# Fitting a minibinder to a bacterial luciferase-like protein

This site on a bacterial luciferase-like domain-containing protein posed a problem of mixed chemistry. Its strands offered backbone hydrogen bonds and hydrophobic side chains, while nearby loops and helices carried both positive and negative charges. A binder had to cover the greasy surface without burying polar groups unpaired.

Target sequence: MSARWADMRAAALAAEESGFDGLWTWDHLRDPDGDDGTGVPEAWTTLTALAASTRRLMLGPLVLNVANRHPGVLASMAATFQAVSGGRLLLGLGAGGSRRTPYAVEQDAIGQKVEGDEARARRVVEAITLMRRLWAGEAGFLRPTPPPPIIVGGFGPRMAAIAGRHGDGFNTQAMHPQLADLVRRARDEHAASGRDAARFLVTVFAGLDERWLDADSRARQALDRLGVERLILLIGPPFDLDAIRRAGRLLPAAR

Starting binder, 63 residues: MIRRYEDKAAILFVVESEEELDEVLEEYKNNPYYIVDDLNDKEILVIPFKKIKGPPLFISIKL

Every structure and binding outcome here came from computation, with nothing measured.

In the starting model, the binder's last strand paired with target backbone around Trp24 and Leu233, and its helix formed salt bridges with target Arg100. Each round applied mutations to the best design so far and was judged against it.

## Round 1: p.Val36Leu/p.Leu63Lys

Val36, in the binder's third strand, rested against target Phe155. Terminal Leu63 touched target Arg220, Val228, Glu229 and Leu231. When both mutations were applied, predicted binding went up, and the pair was carried forward.

Leu36 reached target Tyr103 as well as Phe155, while Lys63 retained only a backbone hydrogen bond to Glu229. Elsewhere, binder Asp7 gained hydrogen bonds to target Gln173 and Gly207. Longer hydrophobic reach or a more polar terminus may have helped, but neither was tested alone.

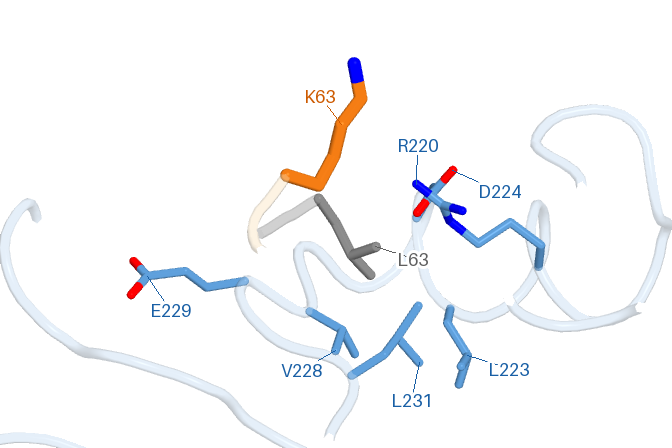
The p.Leu63Lys site, with the old side chain gray, the new one orange, and target residues including Arg220, Asp224 and Glu229 blue. Only one of the repeated predictions is pictured each time, with dashes for its possible hydrogen bonds; the text follows the consensus of the predictions, so the two can differ.

## Round 2: p.Ala10Leu

Ala10, in the binder's second strand, only grazed target Gln173 and Phe205. In silico, p.Ala10Leu raised affinity greatly, and it was kept.

Leu10 settled against target Phe205, Ala206, Gly207 and Leu234, probably filling hydrophobic space that a methyl group had left open. Nearby, binder Glu6 gained a backbone hydrogen bond to target Arg211.

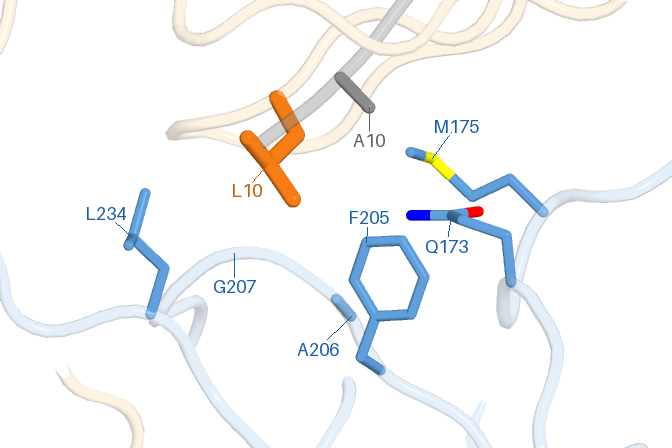
The p.Ala10Leu site beside target Phe205, Ala206, Gly207 and Leu234.

## Round 3: p.Asp7Gln

Asp7, in a binder loop, hydrogen-bonded to target Trp212 and the Gly207 backbone, and touched Met175, Asp209 and Arg211. With p.Asp7Gln made, binding was predicted to be far poorer.

The variant could not be placed reliably on the target. Aspartate's short carboxylate may have suited those hydrogen bonds well enough to outweigh repulsion from target Asp209.

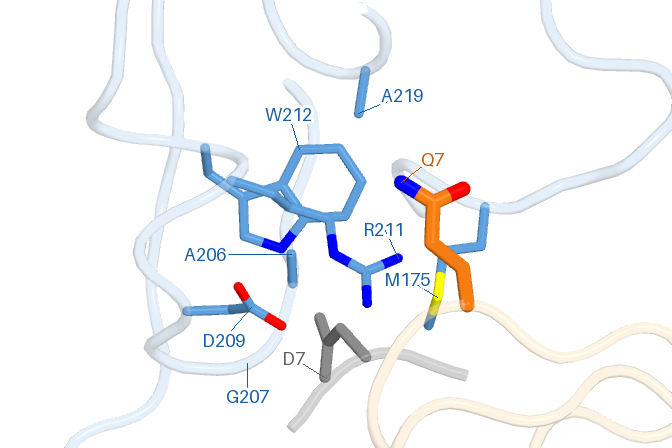
The p.Asp7Gln variant laid onto the earlier pose, near target Gly207, Asp209 and Trp212.

## Round 4: p.Leu21Lys/p.Asn30Asp

The binder's helical Leu21 brushed target Arg100, and its loop residue Asn30 had no lasting partner. When the pair was applied, predicted binding stayed about flat, and neither mutation was kept.

Lys21 put a positive charge near target Arg100, while Asp30 still made no consistent contact. Both positions seemed peripheral enough to absorb these changes.

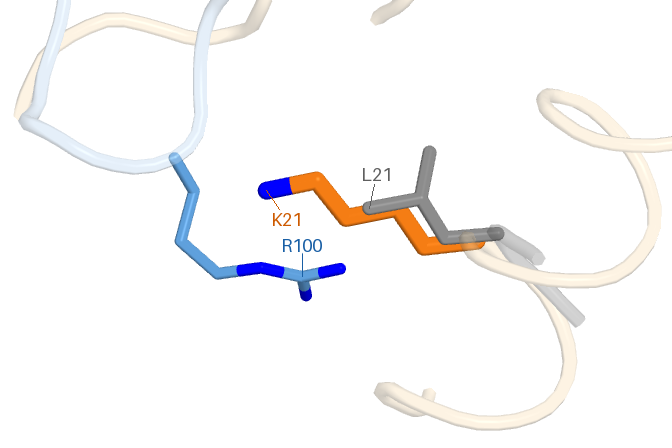
The p.Leu21Lys site beside target Arg100.

## Round 5: p.Asp7Leu/p.Leu39Phe

Binder Asp7 bonded to target Gly207 and Trp212, while Leu39, in another loop, lay against target Asp117 and Met159. In silico, the pair lowered affinity sharply.

No dependable binding arrangement emerged. Leucine's side chain cannot accept hydrogen bonds, a plausible cause, although the effect of Phe39 could not be separated.

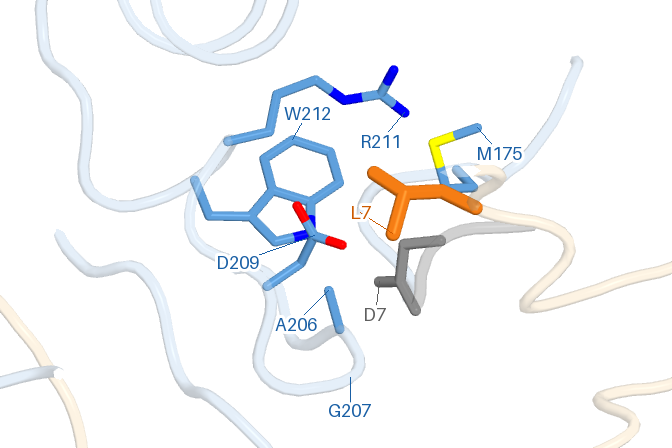
The p.Asp7Leu site among target Met175, Gly207 and Trp212.

## Round 6: p.Pro55Leu

Pro55, in the loop before the binder's last strand, touched target Ser2 and Val40. With p.Pro55Leu made, binding was expected to be comparable, and proline stayed.

Leu55 contacted target Thr25, Val40, Ala43 and Thr46, but binder Tyr33 lost its hydrogen bond to target Asp31, and binder Glu43 its salt bridge to Arg100. Gains and losses may have cancelled.

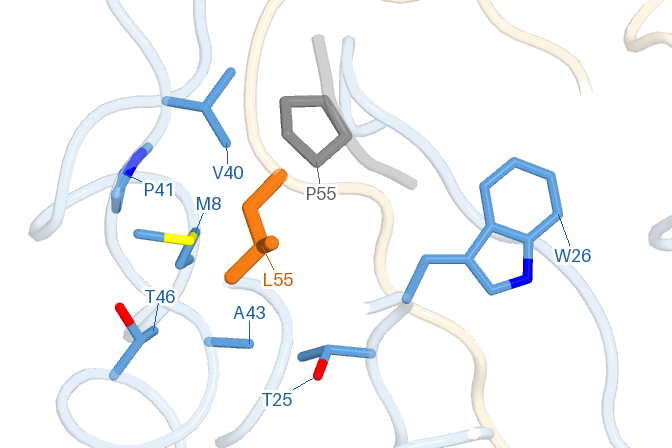
The p.Pro55Leu site near target Thr25, Val40, Ala43 and Thr46.

## Round 7: p.Leu21Tyr/p.Ile44Gln

Binder Leu21 skimmed target Arg100, and Ile44, in the fourth strand, leaned on target Phe155. When these mutations were applied, predicted binding went down steeply.

Tyr21 lay against Arg100 and Gln44 still met Phe155, but binder Glu6 lost its bond to target Arg211. A polar amide probably suited the aromatic ring less than isoleucine did, though the tyrosine may also have contributed.

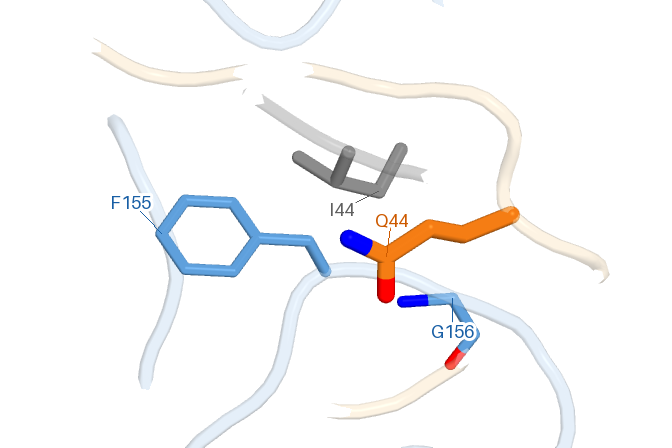
The p.Ile44Gln site near target Phe155 and Gly156, with the old binder laid onto the new pose.

## Round 8: p.Lys8His

Binder loop residue Lys8 touched target Asp209 and made a backbone hydrogen bond to it. In silico, p.Lys8His lowered affinity greatly.

His8 stayed against Asp209 without that bond, and neighbouring Asp7 lost its packing against target Trp212. A flexible, positive side chain may have positioned this loop better beside the acidic residue.

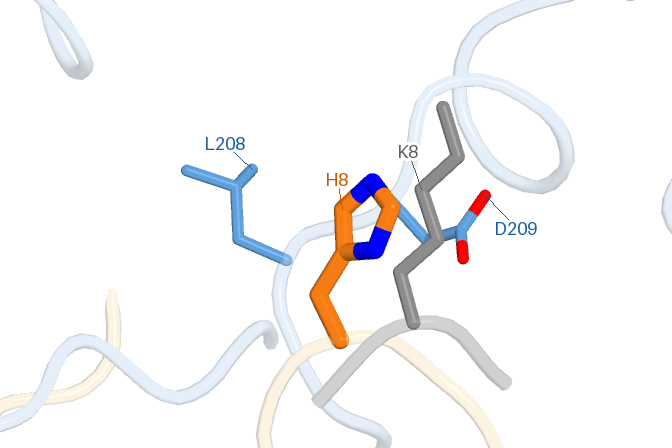
The p.Lys8His site beside target Leu208 and Asp209.

## Round 9: p.Asp7Glu/p.Asn40His

Binder Asp7 bridged target Gly207 and Trp212, whereas loop residue Asn40 scarcely reached target Phe155, Gly156 and Pro157. With both mutations made, modelled binding was much poorer.

Glu7 kept the Gly207 hydrogen bond but lost the one to Trp212, and binder Glu6 and Lys8 lost their backbone bonds to the target. His40 remained marginal. Although glutamate was not tested alone, this suggested that length mattered at position 7 even with charge preserved.

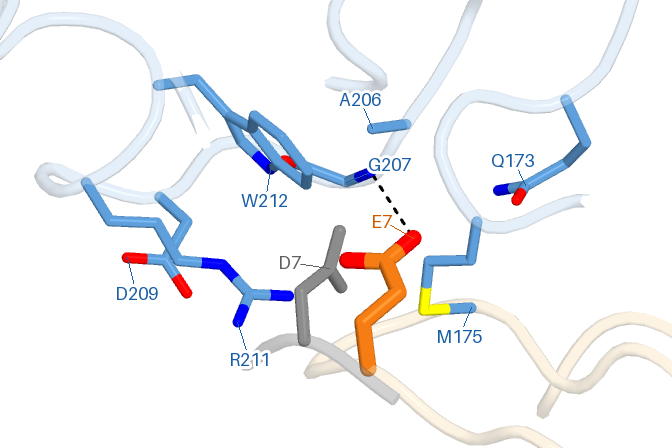
The p.Asp7Glu site among target Met175, Ala206, Gly207 and Trp212.

## Round 10: p.Leu10Lys

Binder Leu10 nestled among target Phe205, Ala206, Gly207 and Leu234. When p.Leu10Lys was applied, predicted binding fell a long way.

The model gave no trustworthy placement. Burying a charge on this hydrophobic patch would probably cost lysine its surrounding water without adequate compensation.

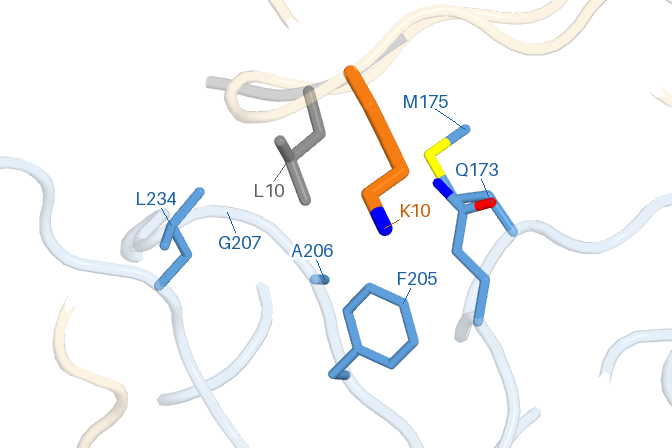
The p.Leu10Lys site beside target Phe205, Gly207 and Leu234.

## Round 11: p.Leu12Gln/p.Gly54Met

Leu12, in the binder's second strand, touched target Gln173 and Met175. Its loop residue Gly54 made only glancing contact with target Met1, Ser2 and Pro237. In silico, the pair reduced affinity severely.

Gln12 hydrogen-bonded to the Met175 backbone, and Met54 reached target Arg4, Trp26, His28 and Asp31. However, binder Leu10 lost contact with target Leu234. The new contacts may have displaced more useful ones, and either mutation could have been responsible.

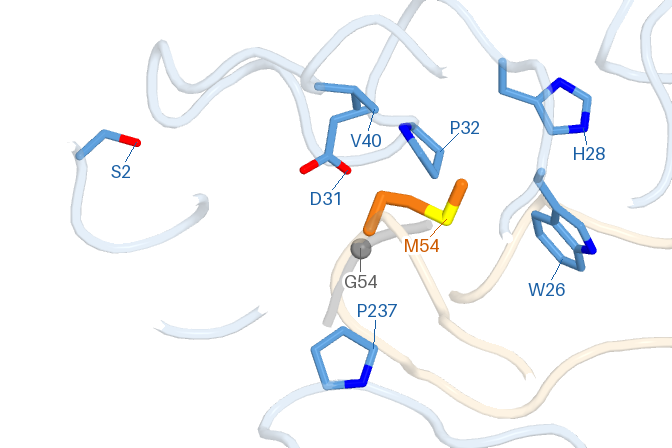
The p.Gly54Met site near target Trp26, His28 and Asp31.

## Round 12: p.Asp7Ile

Binder Asp7 lay against target Met175 while bonding to Gly207 and Trp212. With p.Asp7Ile made, binding was expected to be far weaker.

The variant's position was uncertain. Branched, nonpolar isoleucine presumably could not replace the polar interactions and may have strained the loop.

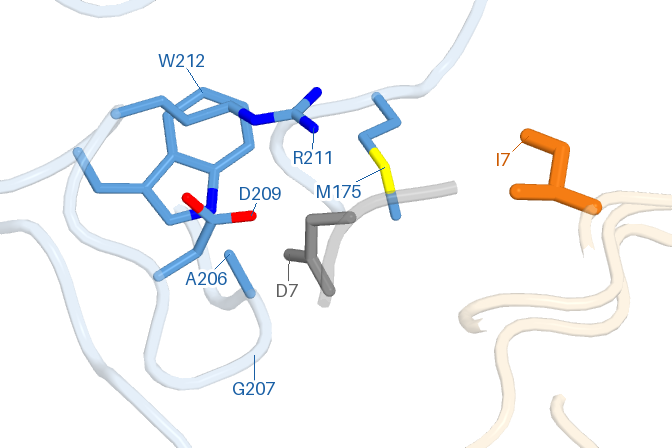
The p.Asp7Ile variant laid onto the earlier pose, near target Met175, Gly207 and Trp212.

## Round 13: p.Asp7Lys

Binder Asp7 sat close to both acidic Asp209 and basic Arg211 of the target. When p.Asp7Lys was applied, computed binding dropped sharply.

No reliable complex was obtained. Any attraction to Asp209 apparently failed to make up for losing a compact hydrogen-bond acceptor.

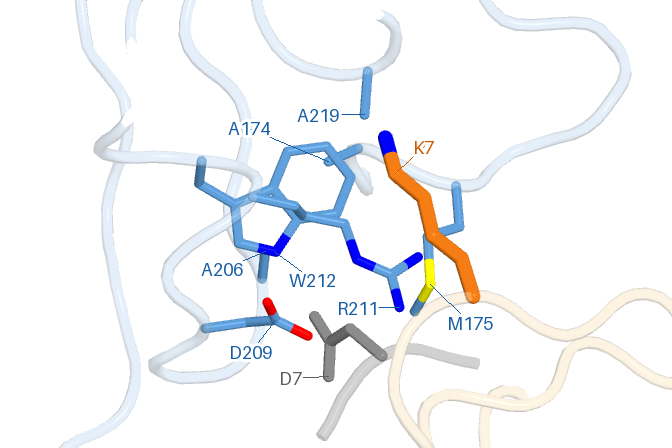
The p.Asp7Lys variant laid onto the earlier pose, near target Asp209, Arg211 and Trp212.

## Round 14: p.Asp7Ile/p.Ile59Gly

Binder Asp7 engaged target Gly207 and Trp212. Ile59, in the last strand, paired with the backbone of target Leu233 and touched Ala15, Phe20, Ile235 and Ile244. In silico, the pair lowered affinity greatly.

The binder could not be positioned with confidence. Glycine removed a hydrophobic side chain, but p.Asp7Ile alone had given the same result, so the cost at position 59 remained unknown.

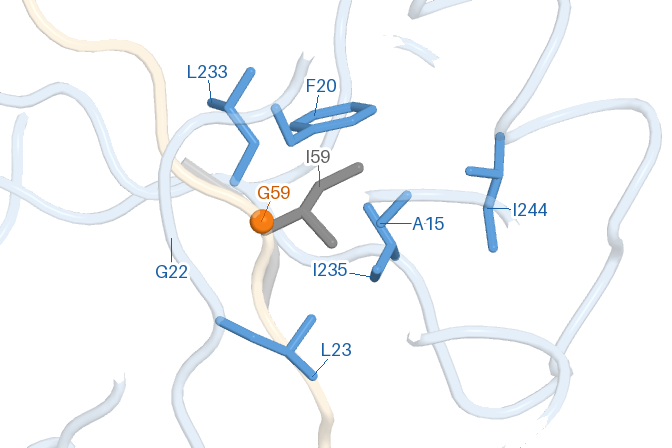
The p.Ile59Gly site among target Ala15, Phe20, Ile235 and Ile244.

## Round 15: p.Leu36Asn

In the best design so far, binder Leu36 touched target Thr101 and made a backbone hydrogen bond to Tyr103. With p.Leu36Asn made, binding was predicted to be poorer.

Asn36 lost that bond and only grazed target Thr101 and Phe155. Leucine's larger nonpolar surface probably seated the strand more firmly.

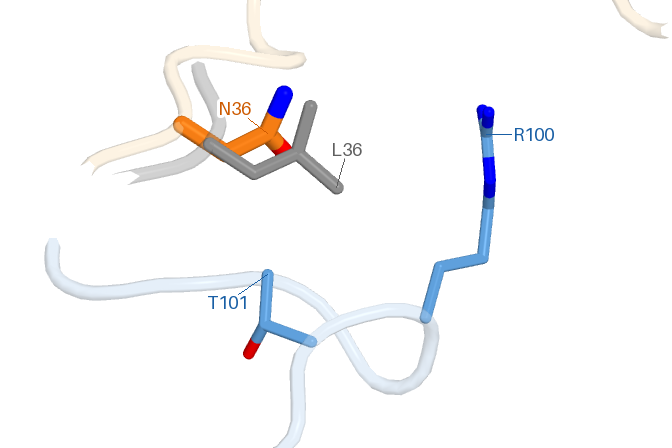
The p.Leu36Asn site beside target Arg100 and Thr101.

## Round 16: p.Tyr5Glu/p.Lys8Glu

Tyr5, in the binder's first strand, covered target Met175 and Pro177, and Lys8 adjoined target Asp209. When both glutamates were introduced, predicted binding went far down.

Glu5 kept only the Met175 contact. Glu8 retained the backbone bond but placed a negative charge beside Asp209. Lost aromatic packing and added repulsion were both plausible causes.

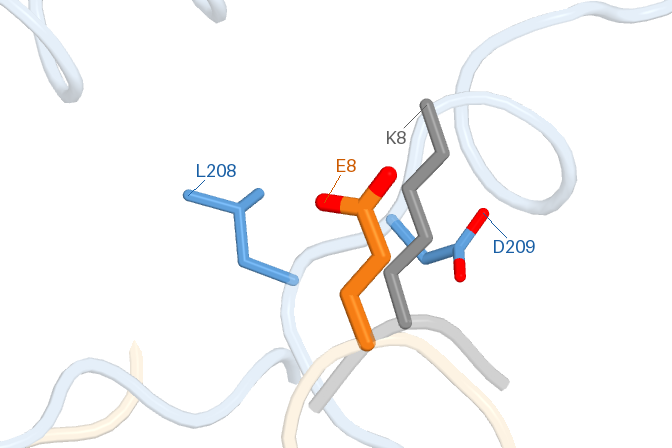
The p.Lys8Glu site beside target Leu208 and Asp209.

## Round 17: p.Leu10Pro/p.Asn40Ser

Binder Leu10 occupied the patch around target Phe205 and Leu234, while Asn40 lightly touched target Phe155, Gly156 and Pro157. In silico, the pair lowered affinity steeply.

The binder shifted, leaving Pro10 against target Gln173 and Met175 and Ser40 just within reach of Arg100. Proline lacks a backbone amide hydrogen and may have disrupted the strand, though its effect was not isolated.

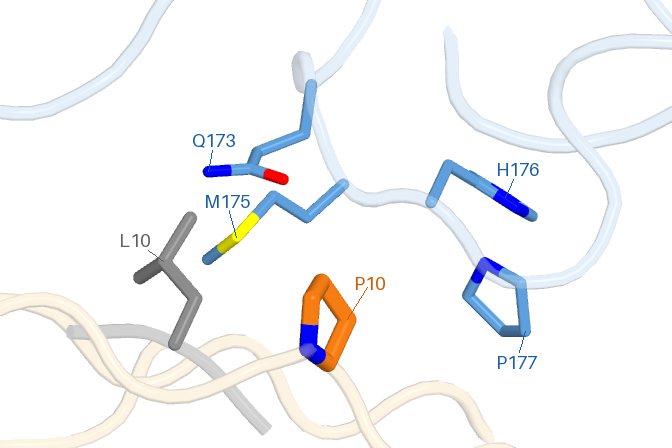
The p.Leu10Pro site near target Gln173 and Met175, with the old binder laid onto the new pose.

## The final design and what the predictions favored

The best design overall was p.Ala10Leu/p.Val36Leu/p.Leu63Lys, reached in round 2. It was predicted to bind far better than the start, through a confidently modelled interface.

Final sequence: MIRRYEDKALILFVVESEEELDEVLEEYKNNPYYILDDLNDKEILVIPFKKIKGPPLFISIKK

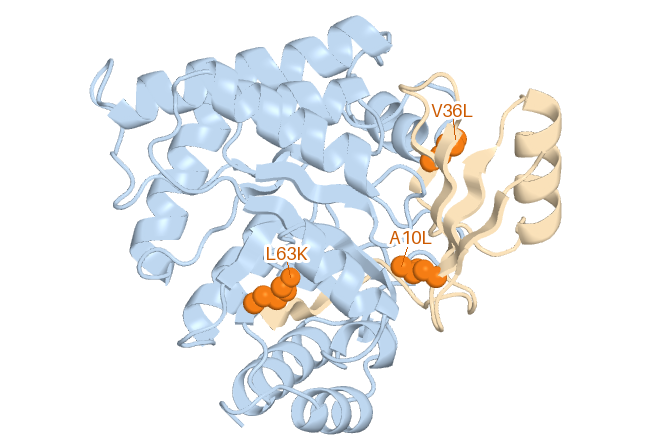
The whole final complex, with the target pale blue, the binder pale orange and the side chains changed from the start as orange spheres.

The predictions most clearly favored leucine at binder position 10, against target Phe205 and Leu234, and aspartate at position 7, hydrogen-bonded to target Gly207 and Trp212. Every variant that replaced Asp7 fared far worse, despite the like charge beside it. Lysine was preferred at position 8, next to target Asp209, and leucine over asparagine at 36. Paired mutations suggested, less firmly, keeping aromatic Tyr5 and hydrophobic Leu12 and Ile44.

The binder's last strand paired with target backbone in both the starting and final models, with Leu57, Phe58, Ile59 and Ile61 covering hydrophobic surface, although none was tested alone. Binder Lys63 formed a salt bridge with target Asp224 in the final model. Positions 21, 30 and 55 tolerated some changes without predicted benefit.

Overall, the predictions favored filling the hydrophobic patch while preserving the polar loop beside it. They argued against charge or proline at binder position 10, longer or nonpolar side chains at 7, and histidine or probably an acid at 8.